User: How does a nanobody grip a mostly helical surface where greasy side chains sit beside acidic and basic ones? The target is a peptidase M15C domain-containing protein from a Xanthomonadales bacterium, possibly just one domain of it.

Target: MTLRQKQSKFASMTALLIQVAYEQGYEMTIGDVWARSGHIRGSFHYKKLAIDLNLFKNGKYLKGTKAHELLGLFWESIGGTWGGRWQDGNHYSYGE

Starting nanobody: EVQLVESGGGLVQAGGSLRLSCVASGITFDDLNLAWYRQPPGNERDWVATIIDYATVTADSVKGRFTVSRDNAKNTLYLQMNSLEPEDTATYYCWDPRRLIWGQGTLVTVSS

The predicted pose of the binder on its target:
């Protein structure tokens, strides 16, 4: 796959993740999607293959990797990489 | 120890139906996220469907034809496949993303 094709696949996967989150009773805001700095070297944010998502339930901001676990495992189930494996639980990416 | 065993594959004519089973052991279904994948001959594994908590999500390519369900008493995930097409020919795998465990797979062959 070309980089543009990976970005298109990532966008489709992200739409599904957000839809699933709302179906499960969550709400979200979108954090970093594309960045020129402020992330580790090689970050998928610089390739537009990563998104940071803030998670809310019943109006309450949910912090930490544990709060994202259900959605993180879902993301992994469809072929994504979830940052909770390295304690960055709001991070969702696609690719190597 | 977690183990996933798929069954129910076989040869079927186009337009036919099959039901696949994935029996999970060593886990409780209330913390279970399981997915169905398929690997067509000579191709990569493709996501088919996921159960998340008590809801299901399916890939667009099989939406309306494939249905996922589970039986908590039997610790079993099902994939009901209807209106099968030759491109559905693949080895079907059960996948546990929490534990990074694949089942051994069950072969489905759809003849034209």
């Amino acid at each position: 796959m070309t980089l543009r094709q990976k970005q298109s696949k990532f966008a489709s996967m992200t739409a599904l993740l957000i839809q699933v989150a709302y179906e499960q009773g969550y709400e979200m805001t979108i954090g970093d999607v594309w960045a020129r700095s402020g992330h580790i070297r090689g970050s998928f944010h610089y390739k537009k293959l990563a998104i940071d998502l803030n998670l809310f339930k019943n109006g309450k901001y949910l912090k930490g990797t544990k709060a994202h676990e259900l959605l993180g495992l879902f993301w992994e189930s469809i072929g994504g990489t979830w940052g909770g494996r390295w304690q960055d639980g709001n991070h969702y990416s696609y690719g190597e | 120890e977690v183990q996933l065993v798929e069954s129910g594959g076989g040869l079927v004519q186009a337009g036919g139906s099959l039901r696949l089973s994935c029996v999970a052991s060593g886990i409780t279904f209330d913390d279970l996220n399981l997915a169905w994948y398929r690997q067509p001959p000579g191709n990569e594994r493709d996501w088919v469907a996921t159960i998340i908590d008590y809801a299901t999500v399916t890939a667009d390519s099989v939406k309306g034809r494939f249905t996922v369900s589970r039986d908590n008493a039997k610790n079993t995930l099902y994939l009901q496949m209807n209106s099968l097409e030759p491109e559905d020919t693949a080895t079907y795998y059960c996948w546990d993303p929490r534990r990074l465990i694949w089942g051994q797979g069950t072969l489905v062959t759809v003849s034209s």

Expert: It has to cover the hydrophobic patch without stranding the polar groups around it. The structures here are predicted, and every binding verdict is computed from them, not measured. Numbering runs sequentially along each chain, with no antibody scheme.

The starting design is the first incumbent, meaning the best so far. Its framework Trp47 rests against target Leu16 and Ile78, while Tyr37 hydrogen-bonds to the backbone of target Ser77 and Gly79. CDR2 covers target Leu70 and Phe74, and CDR3 reaches the target's charged Glu69, Glu76 and Arg85.

User: Might the Asp53→Glu/Pro97→Leu variant be expected to bind more poorly?

Expert: Yes, far poorer binding is expected, and no reliable pose emerges. In the incumbent, CDR2's Asp53 only grazes target Gln24 and Leu70, whereas CDR3's Pro97 sits against target Glu76 and Ser77 and makes a backbone hydrogen bond to target Arg85. Replacing the rigid proline may unsettle that loop, but the two mutations cannot be separated.

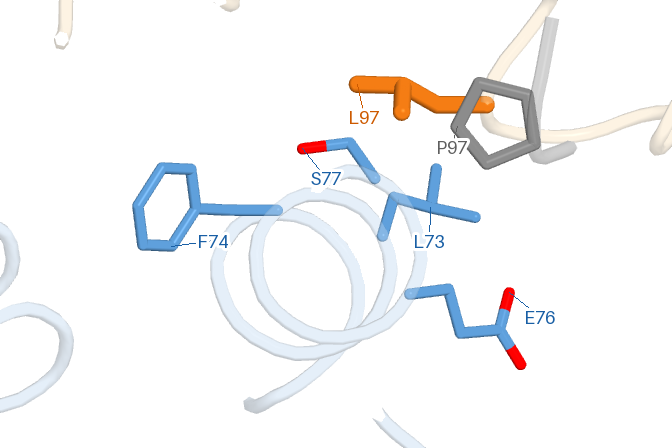
Pro97→Leu overlaid on the incumbent's pose near target Leu73, Phe74, Glu76 and Ser77, with the old side chain gray, the new one orange and target residues blue. Each close-up shows one of several predicted models, with close polar atoms joined by dashes; only those that persist from model to model count as bonds in the text.

User: Does Ile52→Thr hurt or help binding?

Expert: Neither; predicted binding is about the same, so the incumbent stays. Ile52 in CDR2 lies against target Leu70 and Phe74, and the more polar threonine keeps no steady contact. Binder Val57 also leaves target Leu16. However, binder Tyr54 now meets target Gln24 and Leu70, hydrogen-bonding to the latter's backbone, which may compensate.

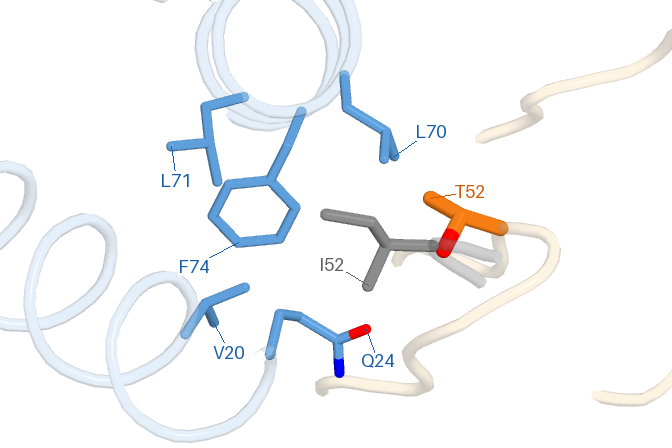
Ile52→Thr near target Val20, Gln24, Leu70 and Phe74.

User: Is Ile52→Phe/Leu100→Phe a gain-of-affinity change?

Expert: No, predicted affinity falls sharply, and the model cannot place the binder confidently. Ile52 already contacts target Leu70 and Phe74, so a ring might crowd them. Leu100 in CDR3 only brushes target Arg85, but its replacement could also be responsible.

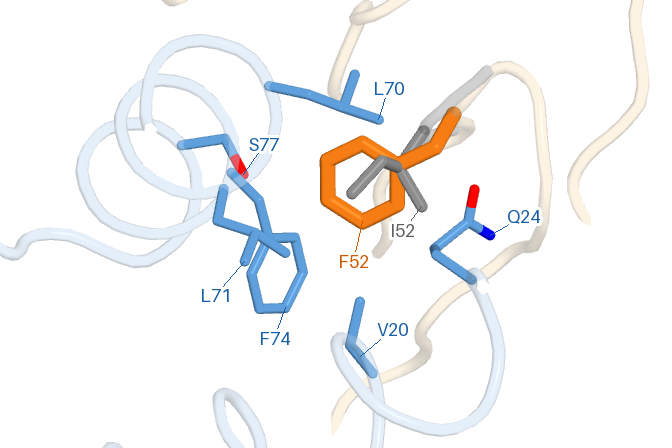
Ile52→Phe overlaid on the incumbent's pose near target Val20, Leu70 and Phe74.

User: Which better describes Thr50→Ser/Pro97→Ile, a stronger binder than the incumbent or a weaker one?

Expert: A weaker one in the prediction, with a different pose. Thr50 in CDR2 nestles against target Phe74 and Ser77 and hydrogen-bonds to Ser77. Serine, lacking the methyl group, keeps only a bond to that residue's backbone. Binder Ile97 lies against target Phe74 and Ser77, without proline's contacts to target Glu76 and Arg85. Either mutation could drive the shift.

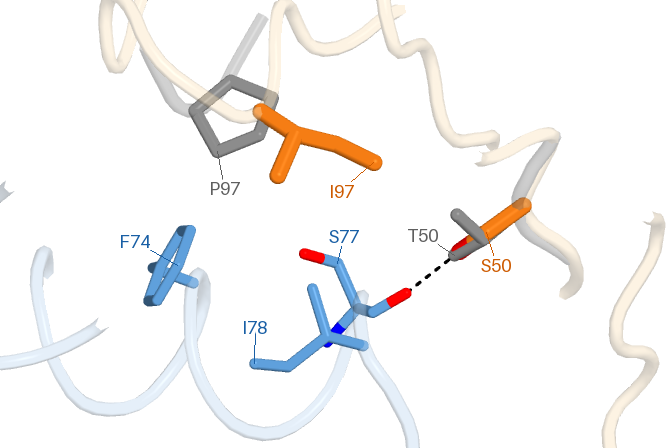
Thr50→Ser/Pro97→Ile near target Phe74, Ser77 and Ile78, with the old binder overlaid on the new pose.

User: If we swap in Asp53→Trp/Pro97→Asn, does the binder hold on any differently?

Expert: Yes, it is predicted to lose much of its hold, with no dependable pose. A bulky indole replaces an aspartate that hardly reaches target Gln24 and Leu70, and a polar amide replaces the proline resting on target Glu76 and Ser77. Crowding and lost packing are both plausible causes.

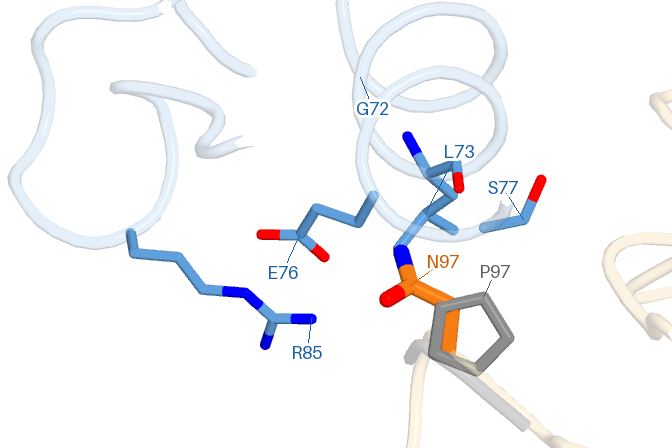
Pro97→Asn overlaid on the incumbent's pose near target Leu73, Glu76, Ser77 and Arg85.

User: Should we expect Ala35→Phe/Arg98→Leu to bind more poorly?

Expert: Yes, much poorer binding is expected, and the pose is unresolved. Arg98 in CDR3 forms a salt bridge with target Glu69, leans on target Leu73 and bonds through its backbone to target Arg85. Leucine cannot supply that charge. Ala35 in CDR1 just skims target Ser77, where phenylalanine may not fit.

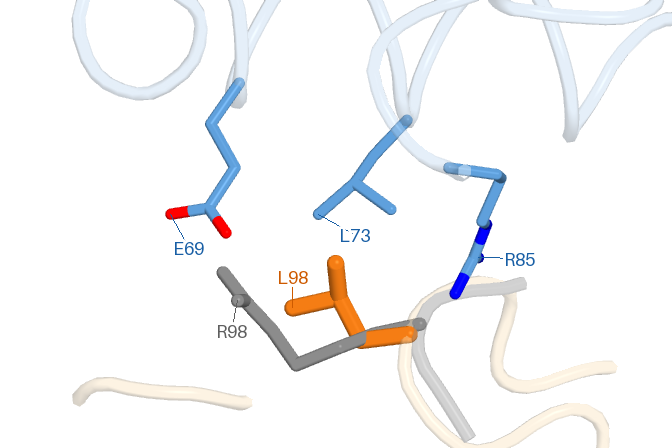
Arg98→Leu overlaid on the incumbent's pose near target Glu69, Leu73 and Arg85.

User: Say whether Pro97→Tyr hurts or helps.

Expert: It hurts greatly in the prediction, leaving no credible pose. This mutation comes alone, so the loss belongs to position 97. The compact proline fits against target Glu76 and Ser77, and a large aromatic ring probably cannot be accommodated there.

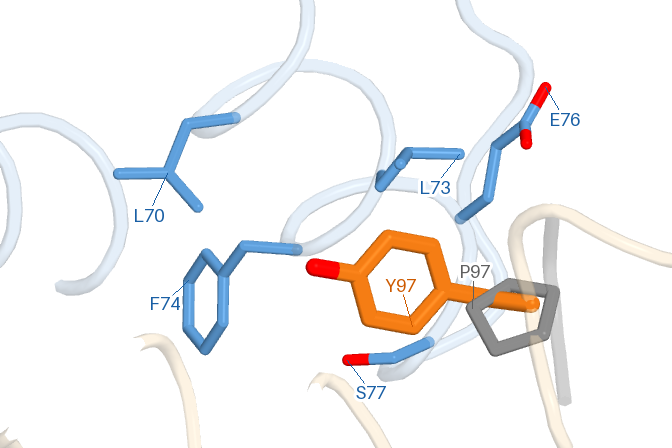
Pro97→Tyr overlaid on the incumbent's pose near target Leu73, Phe74, Glu76 and Ser77.

User: Does Ile52→Leu/Arg98→Ala bring a gain in affinity?

Expert: No, computed affinity drops steeply, and no trustworthy arrangement is found. Leucine preserves the greasy character that faces target Leu70 and Phe74, while alanine removes the salt bridge to target Glu69 and most of the side chain lying on target Leu73. The alanine is the more drastic change, though neither is isolated.

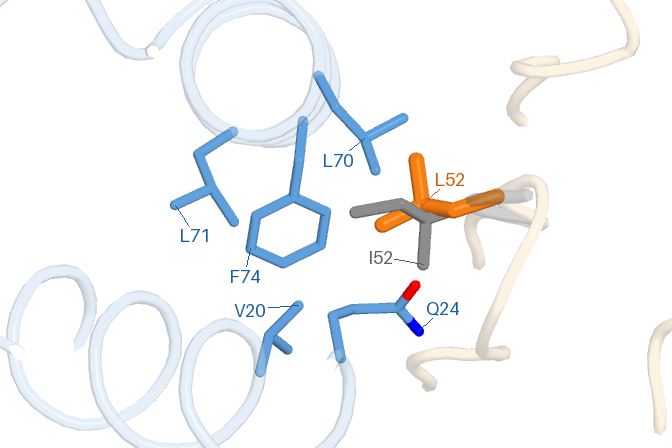
Ile52→Leu overlaid on the incumbent's pose near target Val20, Leu70 and Phe74.

User: Is Thr50→Ser/Asp53→Glu a stronger or a weaker binder than the incumbent?

Expert: A far weaker one, as modelled, without a convincing pose. Serine gives up the methyl group near target Phe74 and Ser77, and glutamate lengthens an acid at the margin of target Gln24 and Leu70. Both are conservative changes, and the contacts do not explain so large a loss.

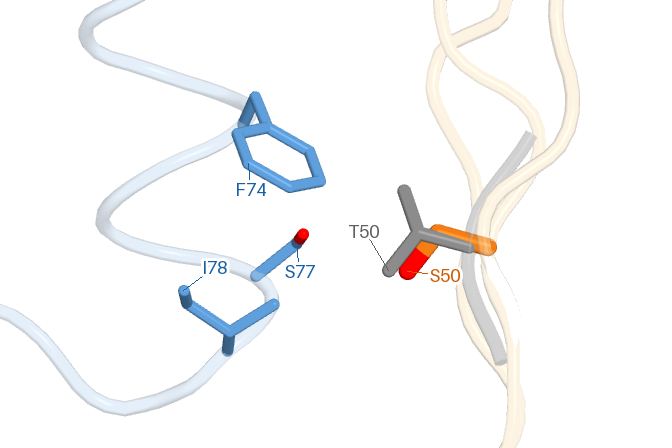
Thr50→Ser overlaid on the incumbent's pose near target Phe74, Ser77 and Ile78.

User: With Leu34→Met/Leu100→Arg, does the binder's grip change?

Expert: Yes, it is predicted to hold on better, and this variant becomes the incumbent. Position 34 in CDR1 has no steady target contact as either residue. At 100, a leucine that scarcely meets target Arg85 gives way to an arginine that forms a salt bridge with target Glu76. That pairing plausibly outweighs the like charge of Arg85 nearby, although the methionine could contribute indirectly.

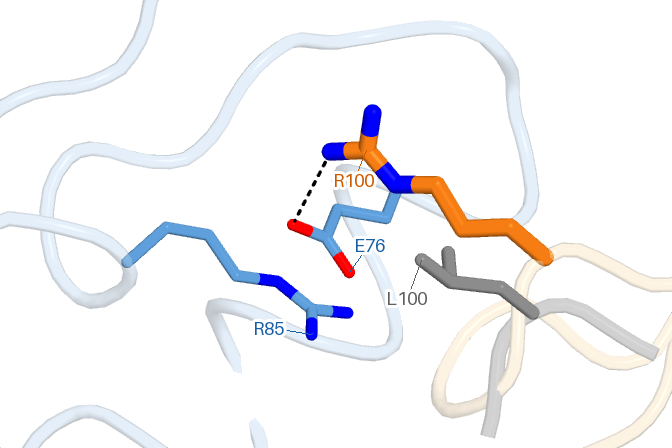
Leu100→Arg near target Glu76 and Arg85.

User: Might Thr50→Ile/Pro97→His be expected to bind more poorly?

Expert: Yes, far poorer binding is expected, with no well-defined pose. Isoleucine lacks the hydroxyl that Thr50 offers target Ser77, and histidine brings a bulkier ring to proline's place beside target Glu76 and Ser77. The result resembles that for tyrosine at 97, but both mutations may matter.

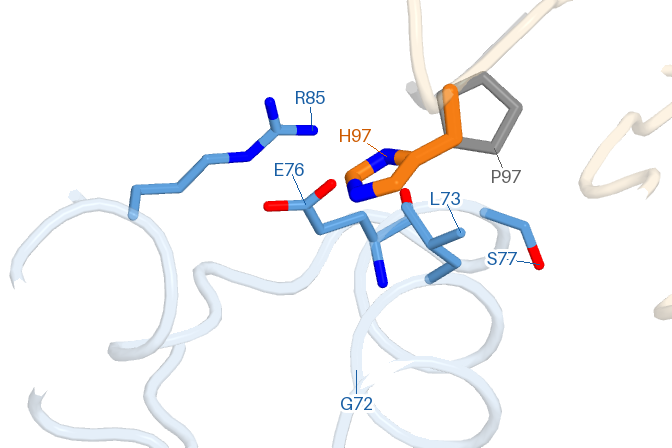
Pro97→His overlaid on the incumbent's pose near target Leu73, Glu76, Ser77 and Arg85.

User: Does Ile52→Leu/Ala55→Leu hurt or help?

Expert: It helps predicted binding, and both mutations join the incumbent. Leu52 keeps the contacts with target Leu70 and Phe74. Also in CDR2, Ala55 hardly reaches target Gln24, whereas Leu55 settles against both Gln24 and Leu70.

Wider hydrophobic coverage seems to outweigh the costs: binder Val57 leaves target Leu16, binder Pro97 and Arg98 lose their backbone bonds to target Arg85, and Arg98 now sits near that like charge. Since leucine is tolerated at 52 here, suspicion for the earlier Ile52→Leu/Arg98→Ala loss shifts toward the alanine.

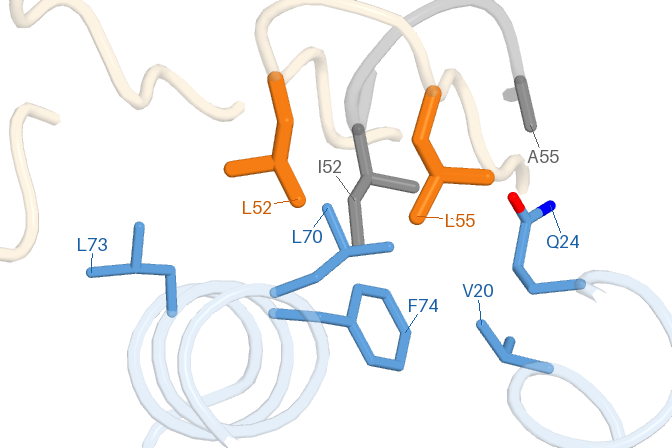
Ile52→Leu/Ala55→Leu near target Val20, Gln24, Leu70, Leu73 and Phe74.

User: Is Asn33→His/Thr50→Ile a gain-of-affinity change?

Expert: No, it reduces predicted affinity. In CDR1, His33 rests on target Leu73, which Asn33 only grazes in the incumbent. Ile50 still contacts target Phe74 and Ser77 but cannot form threonine's hydrogen bond. Binder Pro97 regains its backbone bond to target Arg85 yet lifts off target Glu76 and Ser77. The weakened hold around Ser77 is a plausible cause, though not an isolated one.

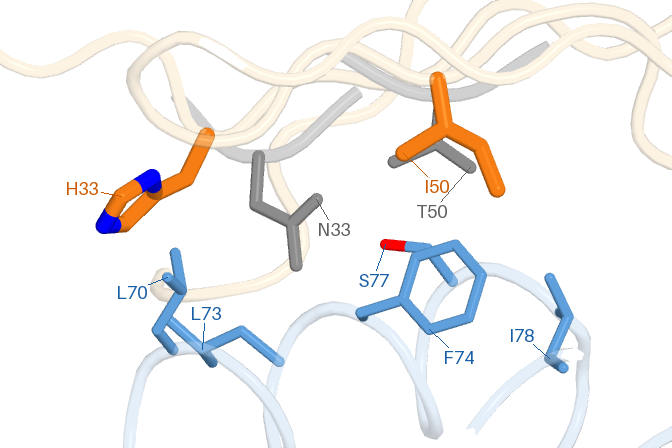
Asn33→His/Thr50→Ile near target Leu70, Leu73, Phe74, Ser77 and Ile78.

User: Which describes Pro97→Gln/Arg98→Trp, stronger than the incumbent or weaker?

Expert: Weaker, by prediction. Gln97 keeps proline's packing and adds hydrogen bonds to target Glu76 and the backbone of target Leu73 and Ser77. Trp98 lies against target Arg85, removing a like-charge encounter, while binder Leu52 slips off target Leu70. The new contacts look favorable and do not explain the loss, though burying a polar amide may cost more than its bonds repay.

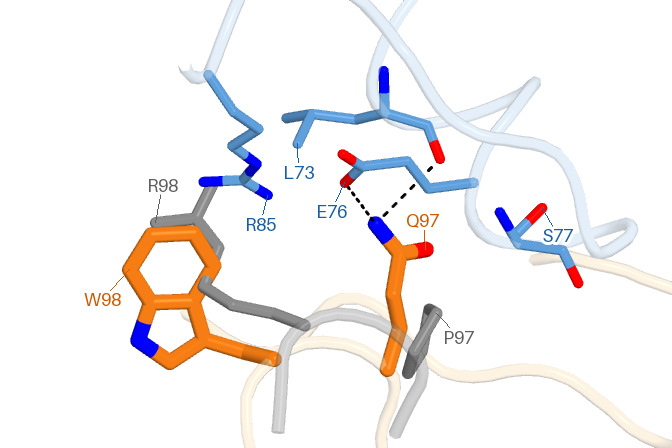
Pro97→Gln/Arg98→Trp near target Leu73, Glu76, Ser77 and Arg85.

User: If we swap in Pro97→Ile alone, does the binder hold on any differently?

Expert: Yes, it is predicted to hold on better, making this the incumbent. Proline contacts target Glu76 and Ser77; isoleucine contacts Ser77 and the hydrophobic Leu73, and restores the backbone bond to target Arg85. Binder Arg98 moves clear of that like charge, while binder Arg100 comes near it and regains its salt bridge to target Glu76.

A branched aliphatic side chain apparently suits this spot. The earlier loss with Ile97 may therefore reflect the accompanying Ser50 or the different background.

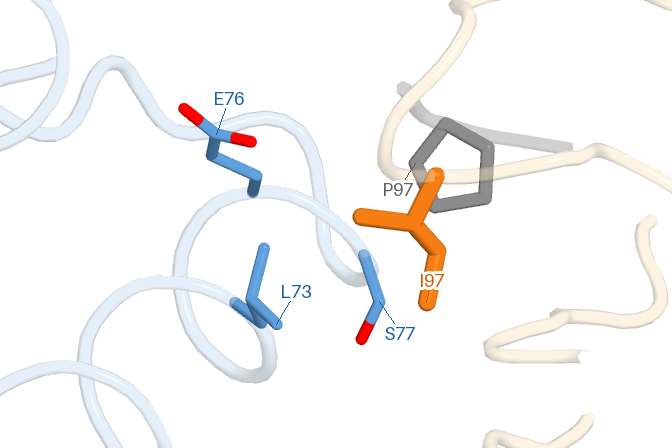
Pro97→Ile near target Leu73, Glu76 and Ser77.

User: Would Asn33→Ser be expected to bind more poorly?

Expert: No; predicted binding is similar, and the incumbent stays. Both side chains merely brush target Leu73, so there is probably little to lose. Binder Tyr37 gains packing on target Ser77 without a clear benefit.

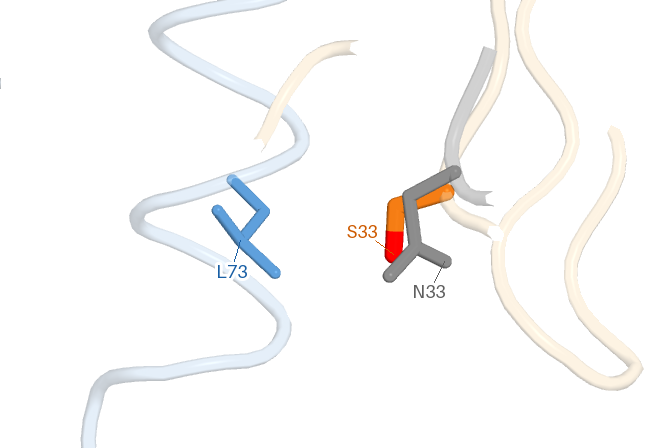
Asn33→Ser near target Leu73.

User: Which design comes out best, and what does this target want?

Expert: The best carries Leu34→Met/Ile52→Leu/Ala55→Leu/Pro97→Ile/Leu100→Arg. It is predicted to bind far better than the start, with a confidently modelled interface.

Final nanobody: EVQLVESGGGLVQAGGSLRLSCVASGITFDDLNMAWYRQPPGNERDWVATILDYLTVTADSVKGRFTVSRDNAKNTLYLQMNSLEPEDTATYYCWDIRRRIWGQGTLVTVSS

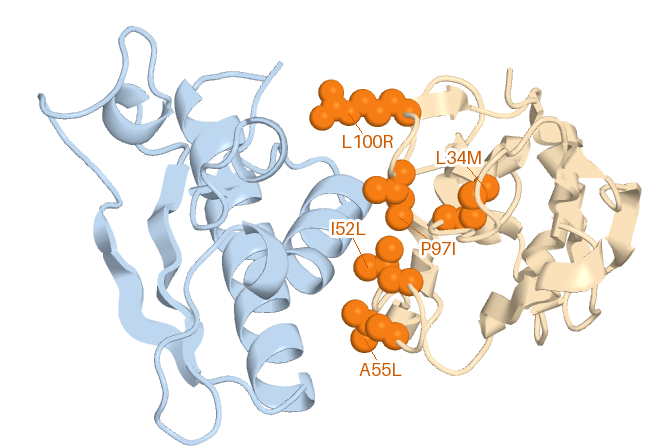
The final complex, with the target pale blue, the binder pale orange and side chains that differ from the start as orange spheres.

The predictions favor aliphatic coverage of the target's hydrophobic patch, with binder Leu52, Leu55 and Val57 spread across target Val20, Leu70, Leu73 and Phe74. Framework Trp47 and Tyr37, never varied, supply packing and backbone hydrogen bonds. Threonine is favored at binder position 50, where it both packs and hydrogen-bonds to target Ser77.

In CDR3, the predictions favor isoleucine at 97 against target Leu73 and Ser77, and arginines at 98 and 100 paired with target Glu69 and Glu76, even with target Arg85 close by. They argue against tyrosine at 97. More tentatively, since these changes come only in pairs, they disfavor polar side chains at 97, phenylalanine at 35 or 52, and replacing Thr50, Asp53 or Arg98.